# Changing a two-helix minibinder against a Kribbella helix-turn-helix protein

The target was a helix-turn-helix domain-containing protein from Kribbella.

Target sequence: MSELERTRLEDLLGEPLIAPDPLIDVKQAAAVLGLTPSAVRSLLRSGVLPHEEPADGRRPTRTMRLAQVLAWAKEPSRITVAVAAGILGESATAVHRLTAVRLLNWYGGLLPLDRGEVEKLVTRRRDWLTLAEAASALRVSPEEVHDLLRSGALTHTSDVSRPVDQEQLPRSV

Starting binder: SENEIVTRHFGEMLQDLGETLAEVLQEGIEDGKDTTEEAAQTLAEIEETLKEFIDFLKEVAAEAAQ

Backbone model:
Amino acid sequence: MSELERTRLEDLLGEPLIAPDPLIDVKQAAAVLGLTPSAVRSLLRSGVLPHEEPADGRRPTRTMRLAQVLAWAKEPSRITVAVAAGILGESATAVHRLTAVRLLNWYGGLLPLDRGEVEKLVTRRRDWLTLAEAASALRVSPEEVHDLLRSGALTHTSDVSRPVDQEQLPRSV
Amino acid sequence: SENEIVTRHFGEMLQDLGETLAEVLQEGIEDGKDTTEEAAQTLAEIEETLKEFIDFLKEVAAEAAQ
Repeated sequence: MSELERTRLEDLLGEPLIAPDPLIDVKQAAAVLGLTPSAVRSLLRSGVLPHEEPADGRRPTRTMRLAQVLAWAKEPSRITVAVAAGILGESATAVHRLTAVRLLNWYGGLLPLDRGEVEKLVTRRRDWLTLAEAASALRVSPEEVHDLLRSGALTHTSDVSRPVDQEQLPRSV
Repeated sequence: SENEIVTRHFGEMLQDLGETLAEVLQEGIEDGKDTTEEAAQTLAEIEETLKEFIDFLKEVAAEAAQ
């Protein structure tokens, strides 16, 4: 660990870093993660962020290993709607629609979406065309594509913004 | 139907947000500490999520009117 990283961690923790991997509390973890204490508690309740059980009947406040918190920070597994919208290149409204049609799972709490699932959806959506893209591929108007979807001549994906799976289309010559 | 899908998601989201707030308040009771600031932060995050969903509902309603 560099001296700059150590100094930054000591500032966030509000104390000297004496042990190599200390137990920290919710407020310290929130500072390190750039989250609210409520968001950290949500991660703990869901089992996404590990914690240690107290060994005796006392109620210790320092239950998280700094190293595990830092490891989670590098690749967060839970994200907000706003972060998911950014990854997908969509509005927050579109993310709610994707959740409503169960293309994304809603895990609850203040970080309700799974980053891995959002990233996999980005990959899966590569094969789904917008109305305009499908119109271009079929050499028809977007209105004609809409009519084909309504009649069932084209099968609609669950993603309203990308309604046409390109597997349905003739291969280009 | 789209109304049933949207209503189900809204109900699940409301239940989850309510449980989150209740847990923050319960921790304050058990610890004997005032958690008012943390509860206010949690309410602000809940409010933002609700505003996003209300915008989604307005979009669905606008589509149905066409």

Every structure and outcome here came from a prediction model, so effects on binding are informed guesses and nothing was measured.

## Round 1: glutamate 27 to tyrosine

Changing the binder's glutamate 27 to tyrosine left the ranking about the same. In the first helix, Glu27 had formed salt bridges with the target's Arg41 and Arg45. Tyrosine gave these up but still lay against Arg41. Either the bridges mattered little or the ring made up for them. The starting binder remained the working design.

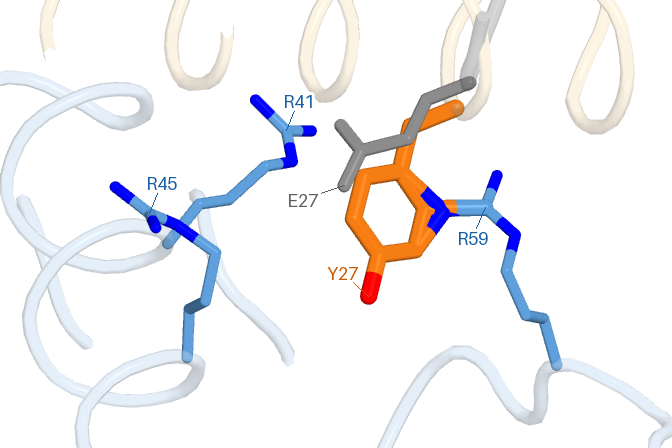
Glutamate 27 to tyrosine near Arg41, Arg45 and Arg59, with the old side chain in gray, the new one in orange and target residues in blue. Throughout, dashed lines are the polar contacts of just the one model drawn; the description keeps to bonds found in a majority of the models.

## Round 2: glutamate 38 to tyrosine, glutamate 59 to alanine

With glutamate 38 changed to tyrosine and glutamate 59 to alanine, the binder ranked worse. Both positions sit in its second helix. Glu38 had touched the target's Pro37 and paired with Arg41, while Glu59 had touched Thr93 and paired with Arg97. Neither replacement can form a salt bridge, which may explain the decline, but the variant could not be placed reliably and neither change can be singled out.

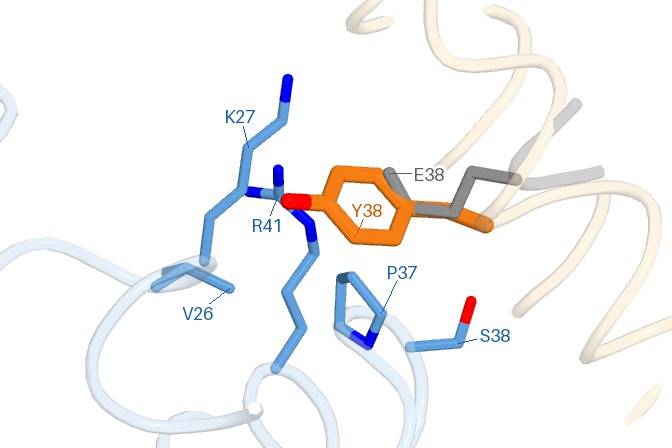
Glutamate 38 to tyrosine, laid onto the earlier pose, near the target's Pro37, Ser38 and Arg41.

## Round 3: methionine 13 to isoleucine

Swapping methionine 13 for isoleucine made no real difference to the ranking. Both side chains rested against the target's Trp106 from the first helix, suggesting that this contact accepted a branched hydrophobic group as readily as a flexible one. Methionine stayed.

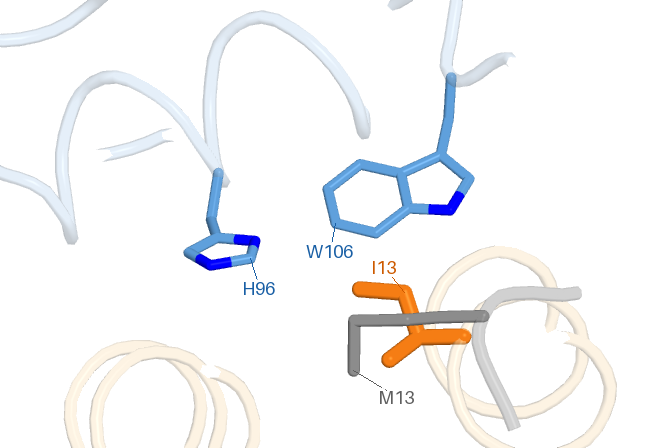
Methionine 13 to isoleucine beside the target's His96 and Trp106.

## Round 4: aspartate 16 to serine, phenylalanine 56 to asparagine

This round changed aspartate 16 to serine and phenylalanine 56 to asparagine, and the result ranked worse. Asp16 had touched the target's Gly108 and hydrogen bonded to the backbone of Gly109. Phe56, in the second helix, had covered Thr93, His96, Arg97 and Ala100, a surface that a small polar asparagine would struggle to fill. Either loss could have hurt, and the model settled on no dependable arrangement.

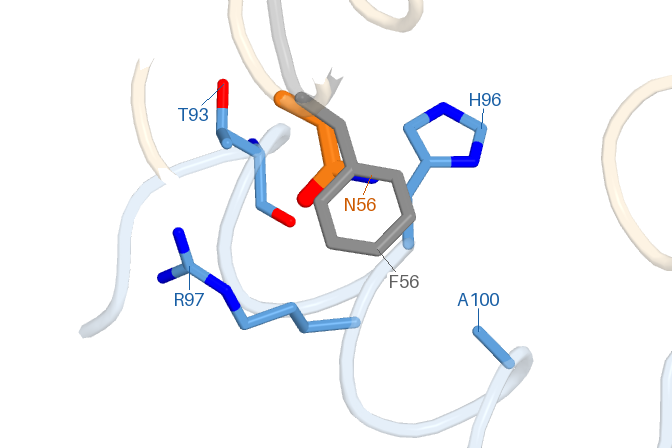
Phenylalanine 56 to asparagine near the target's Thr93, His96, Arg97 and Ala100.

## Round 5: glutamate 2 to proline

The ranking held roughly level when glutamate 2 became proline. The salt bridge to the target's Arg97 disappeared, as did the one between the binder's Glu27 and the target's Arg45, and proline found no lasting partner. Proline is often tolerated at the start of a helix, and those bridges appeared dispensable. The change was not kept.

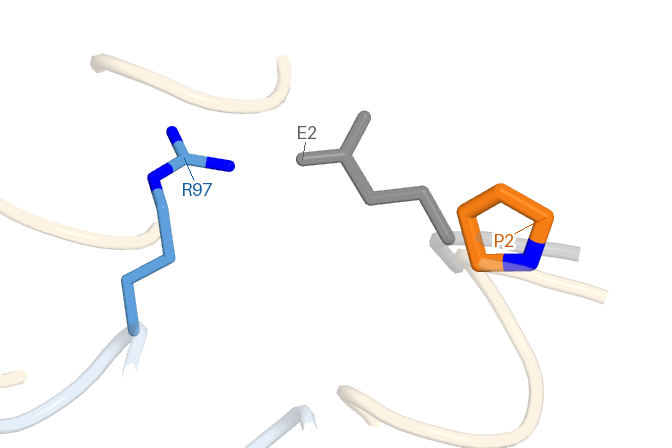
Glutamate 2 to proline near the target's Arg97.

## Round 6: histidine 9 to arginine, glutamate 59 to aspartate

The binder ranked far better with histidine 9 changed to arginine and glutamate 59 to aspartate. His9, in the first helix, had leaned on the target's Thr99 and Ala100. The longer arginine hydrogen bonded to Thr99, stayed against Ala100 and reached Trp106, although it came near the like-charged Arg102. The shorter Asp59 still touched Thr93 but lost the bridge to Arg97.

The binder's Thr49 also met Trp106. Better coverage of that tryptophan is a plausible explanation, but the two changes were not tested apart. Both entered the working design.

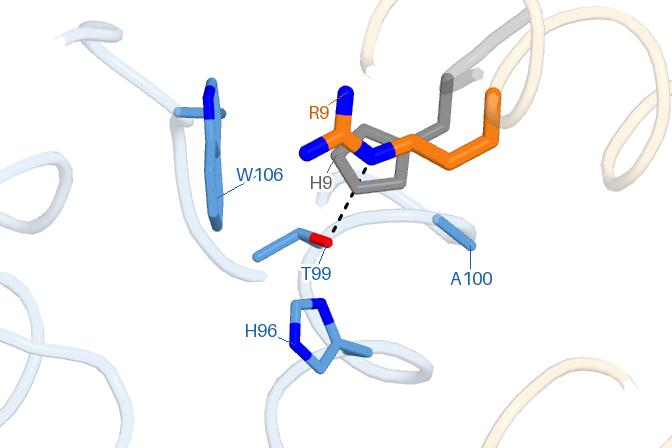
Histidine 9 to arginine among the target's His96, Thr99, Ala100 and Trp106.

## Round 7: aspartate 16 to asparagine

Aspartate 16 to asparagine ranked far worse. In the working design, Asp16 hydrogen bonded to the target's Trp106 and the backbone of Gly109. Asparagine kept only the contact with Gly108. The side chains are almost the same size, so the likely cause was chemical: aspartate offers a charged pair of acceptor oxygens, while asparagine is neutral and trades one for a donor.

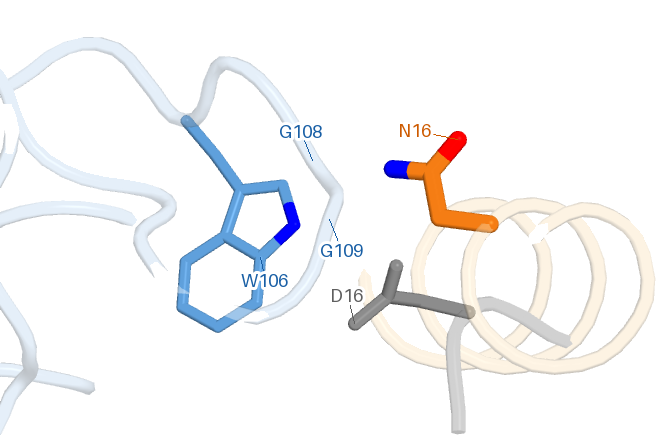
Aspartate 16 to asparagine beside the target's Trp106, Gly108 and Gly109.

## Round 8: aspartate 16 to proline, glutamate 45 to lysine

Changing aspartate 16 to proline and glutamate 45 to lysine also ranked far worse, with no trustworthy placement of the binder. Proline cannot make aspartate's hydrogen bonds and tends to disrupt the middle of a helix. The binder's Glu45 had rested on the target's Leu110, and lysine reversed its charge opposite an arginine-rich surface. Losing Asp16 might have been enough, given the previous round, but lysine's share is unknown.

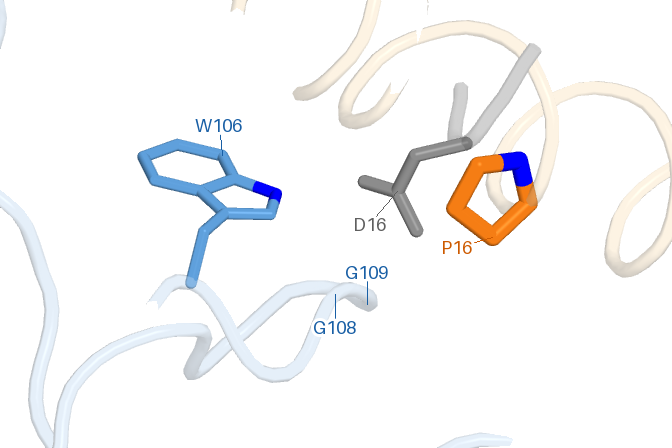
Aspartate 16 to proline, laid onto the earlier pose, near the target's Trp106, Gly108 and Gly109.

## Round 9: arginine 9 to tryptophan

Replacing arginine 9 with tryptophan produced a design that ranked worse. The ring kept a hydrogen bond to the target's Thr99 and contact with Ala100, but lay against His96 and no longer touched Trp106. Elsewhere, the binder's Phe53 reached Trp106, and its Glu52 traded packing against Val81 for His96. A bulky, rigid ring may have fitted less well, though the contacts alone do not clearly explain the drop.

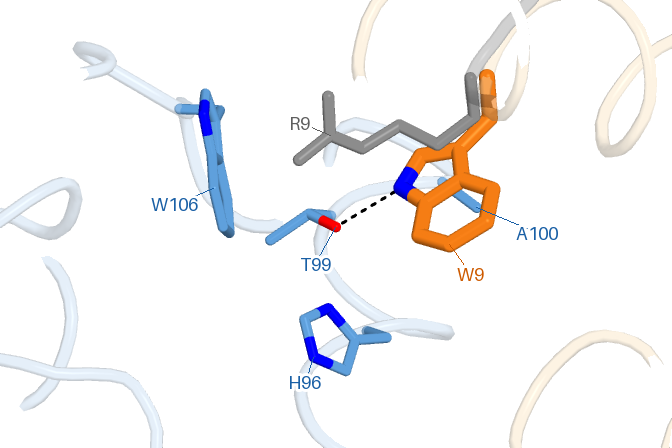
Arginine 9 to tryptophan among the target's His96, Thr99, Ala100 and Trp106.

## Round 10: arginine 9 to tyrosine, glutamate 27 to arginine

Together, arginine 9 to tyrosine and glutamate 27 to arginine ranked worse. Tyr9 hydrogen bonded to the target's His96 and touched Thr99 and Ala100 but, like tryptophan, missed Trp106. Arg27 put a positive charge beside the target's Arg41 and Arg45, where salt bridges had been. The binder's Phe56 also left Ala100. Ring fit and repulsion were both possible causes, and the working design stood.

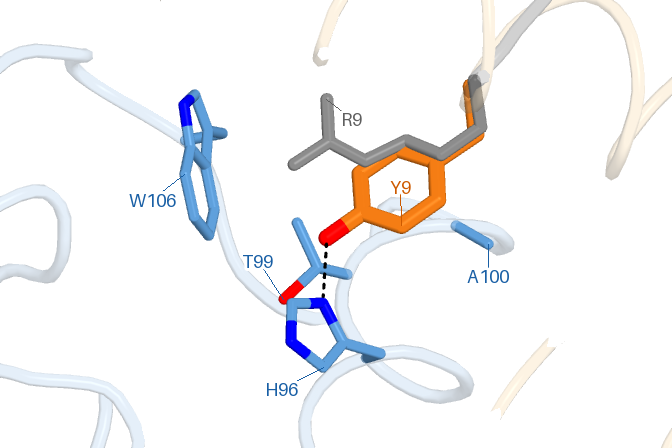
Arginine 9 to tyrosine near the target's His96, Thr99, Ala100 and Trp106.

## Round 11: threonine 20 to asparagine

Threonine 20 to asparagine ranked better. Thr20, in the first helix, had simply rested against the target's Leu110. Asparagine hydrogen bonded to Ser38, including its backbone, and to Ser42 and Arg45, while lying against Arg41. An amide can both donate and accept hydrogen bonds, which probably suited this polar patch.

The binder also shifted on the target. Its Val6 and Phe10 met His96, its Glu2 moved from Arg97 to Ala100, its Arg9 left Ala100, and its Arg8 drew away from the like-charged Arg102. Some of the gain may have come from this new seating. Asn20 joined the working design.

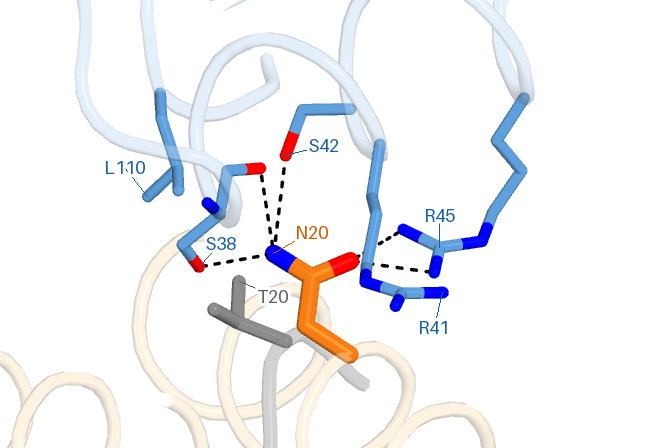
Threonine 20 to asparagine, with the old binder laid onto the new pose, near the target's Ser38, Arg41, Ser42, Arg45 and Leu110.

## Round 12: glutamate 27 to lysine, glutamate 38 to phenylalanine

The next variant changed glutamate 27 to lysine and glutamate 38 to phenylalanine, and it ranked far worse. Both glutamates had paired with the target's Arg41, from opposite binder helices. Removing them and adding a positive charge plausibly made that arginine a poor neighbor. The predicted placement was too uncertain to reveal new contacts, and the blame cannot be divided.

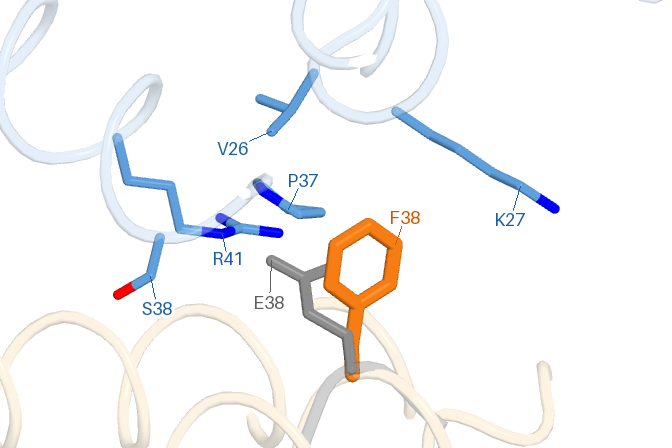
Glutamate 38 to phenylalanine, laid onto the earlier pose, near the target's Pro37, Ser38 and Arg41.

## Round 13: arginine 9 to asparagine, methionine 13 to glutamine

With arginine 9 changed to asparagine and methionine 13 to glutamine, the design ranked better. Asn9 let go of the target's Thr99 but stayed against Trp106. Gln13 preserved methionine's contact with Trp106 and added a hydrogen bond to the backbone of Gly109, while the binder's Phe56 gained contact with His96. The new bond may have helped, as may removing a positive charge near a basic surface. Neither change was isolated, and both were carried forward.

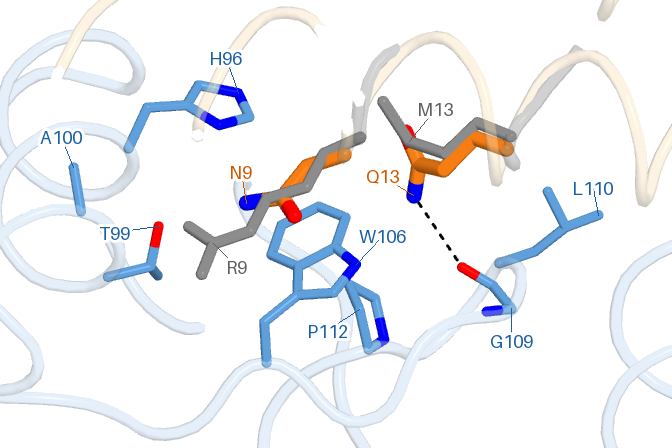
Arginine 9 to asparagine and methionine 13 to glutamine near the target's Thr99, Trp106 and Gly109.

## Round 14: glutamine 13 to glutamate, asparagine 20 to aspartate

Turning glutamine 13 to glutamate and asparagine 20 to aspartate ranked worse. Glu13 lost the target's Trp106 and Gly109, touching Leu110 instead. Asp20 gained salt bridges to Arg41 and Arg45 and still bonded to Ser38, but lost the bonds to that serine's backbone and to Ser42. Meanwhile, the binder's Glu19 lost its bridge to Arg45 and its Glu23 lost Arg41.

The added charge may therefore have only displaced existing pairs, while both positions gave up a hydrogen bond donor. The amides stayed.

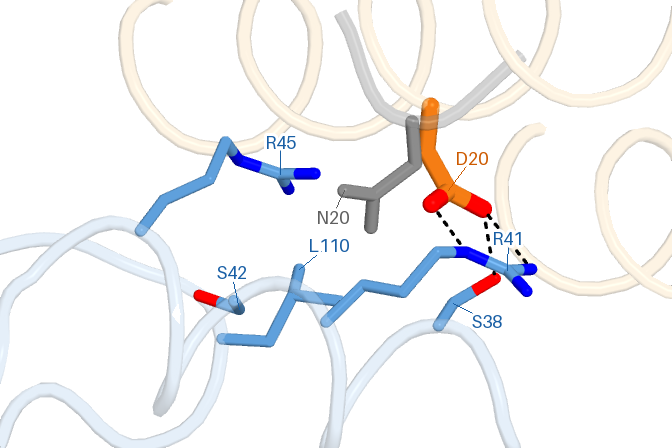
Asparagine 20 to aspartate among the target's Ser38, Arg41, Ser42 and Arg45.

## Round 15: glutamate 19 to lysine

Glutamate 19 to lysine ranked about even with the working design. The salt bridge to the target's Arg45 went, but lysine still lay along that arginine. Even a charge reversal was tolerated at this first-helix position, perhaps because Arg45 had other partners on the binder. Glutamate was retained.

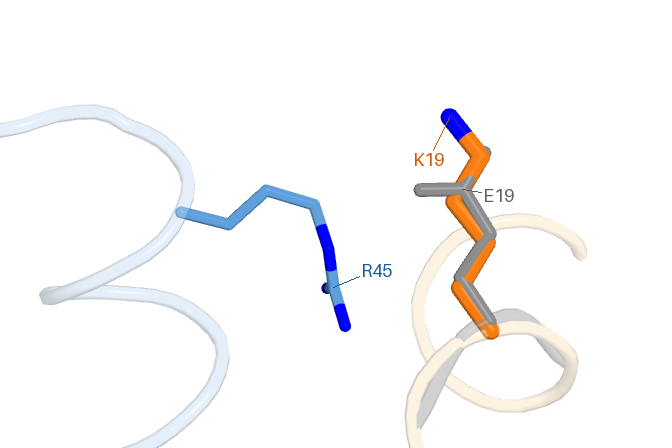
Glutamate 19 to lysine beside the target's Arg45.

## Round 16: asparagine 9 to methionine, glutamine 26 to glutamate

The combination of asparagine 9 to methionine and glutamine 26 to glutamate ranked worse. Met9 touched the target's Trp106, as asparagine had. Glu26 moved from the target's Arg59 to Pro60, and neighboring binder residues picked up contacts with Pro60 and Thr61. However, the binder's Gln13 lost its bond to Gly109, its Glu30 lost a bridge to Arg59, and its Phe56 left His96. Those losses may have outweighed the gains, though which change caused them is unclear.

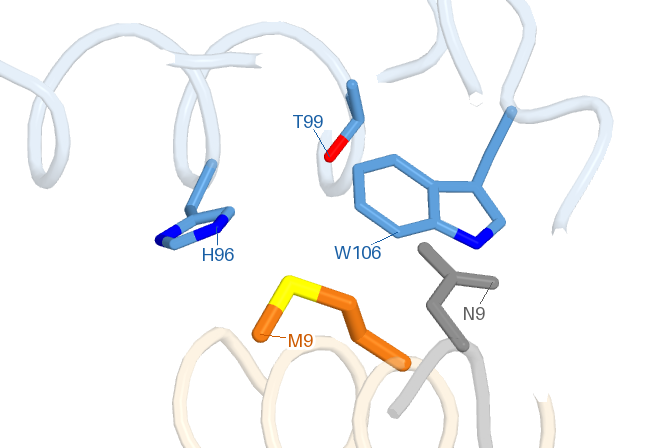
Asparagine 9 to methionine near the target's His96, Thr99 and Trp106.

## The resulting binder

The best design came from round 13. It carried Asn9, Gln13, Asn20 and Asp59, ranked far better than the starting binder and had a confidently predicted interface.

Final sequence: SENEIVTRNFGEQLQDLGENLAEVLQEGIEDGKDTTEEAAQTLAEIEETLKEFIDFLKDVAAEAAQ

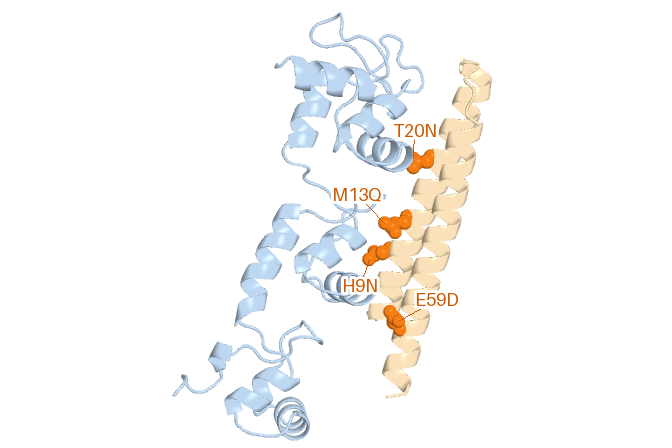
The whole final complex, with the target in pale blue, the binder in pale orange and the side chains that differ from the start as orange spheres.

## What the predictions favor for this target

The clearest preferences were at binder positions 16 and 20. Position 20 favored asparagine, whose amide engaged the target's Ser38, Ser42 and Arg45. Position 16 favored aspartate, although it was tested only before the binder shifted. In the final model it bonded to Ser42 and paired with Arg45.

Around the target's Trp106, the predictions favored asparagine at binder position 9 together with glutamine at 13, which also reached the Gly109 backbone. Variants that put tryptophan or tyrosine at 9 ranked worse. Hydrophobic binder residues supplied further contact, with Val6, Phe10 and Phe56 against the target's His96 and Leu17 against Leu110. The binder's Asp59 bonded to Thr93. None of these was tested alone.

The target's arginines were met by acidic side chains, including the binder's Glu23, Glu27 and Glu38 around Arg41. Single replacements at 2, 19 and 27 were tolerated, but every paired change that removed Glu38 or made position 27 positive ranked worse. Extra acids were no sure gain either, as the variant acidic at 13 and 20 showed. The predictions favor keeping acidic partners around Arg41, preserving the amides at 13 and 20, and avoiding the loss of Asp16.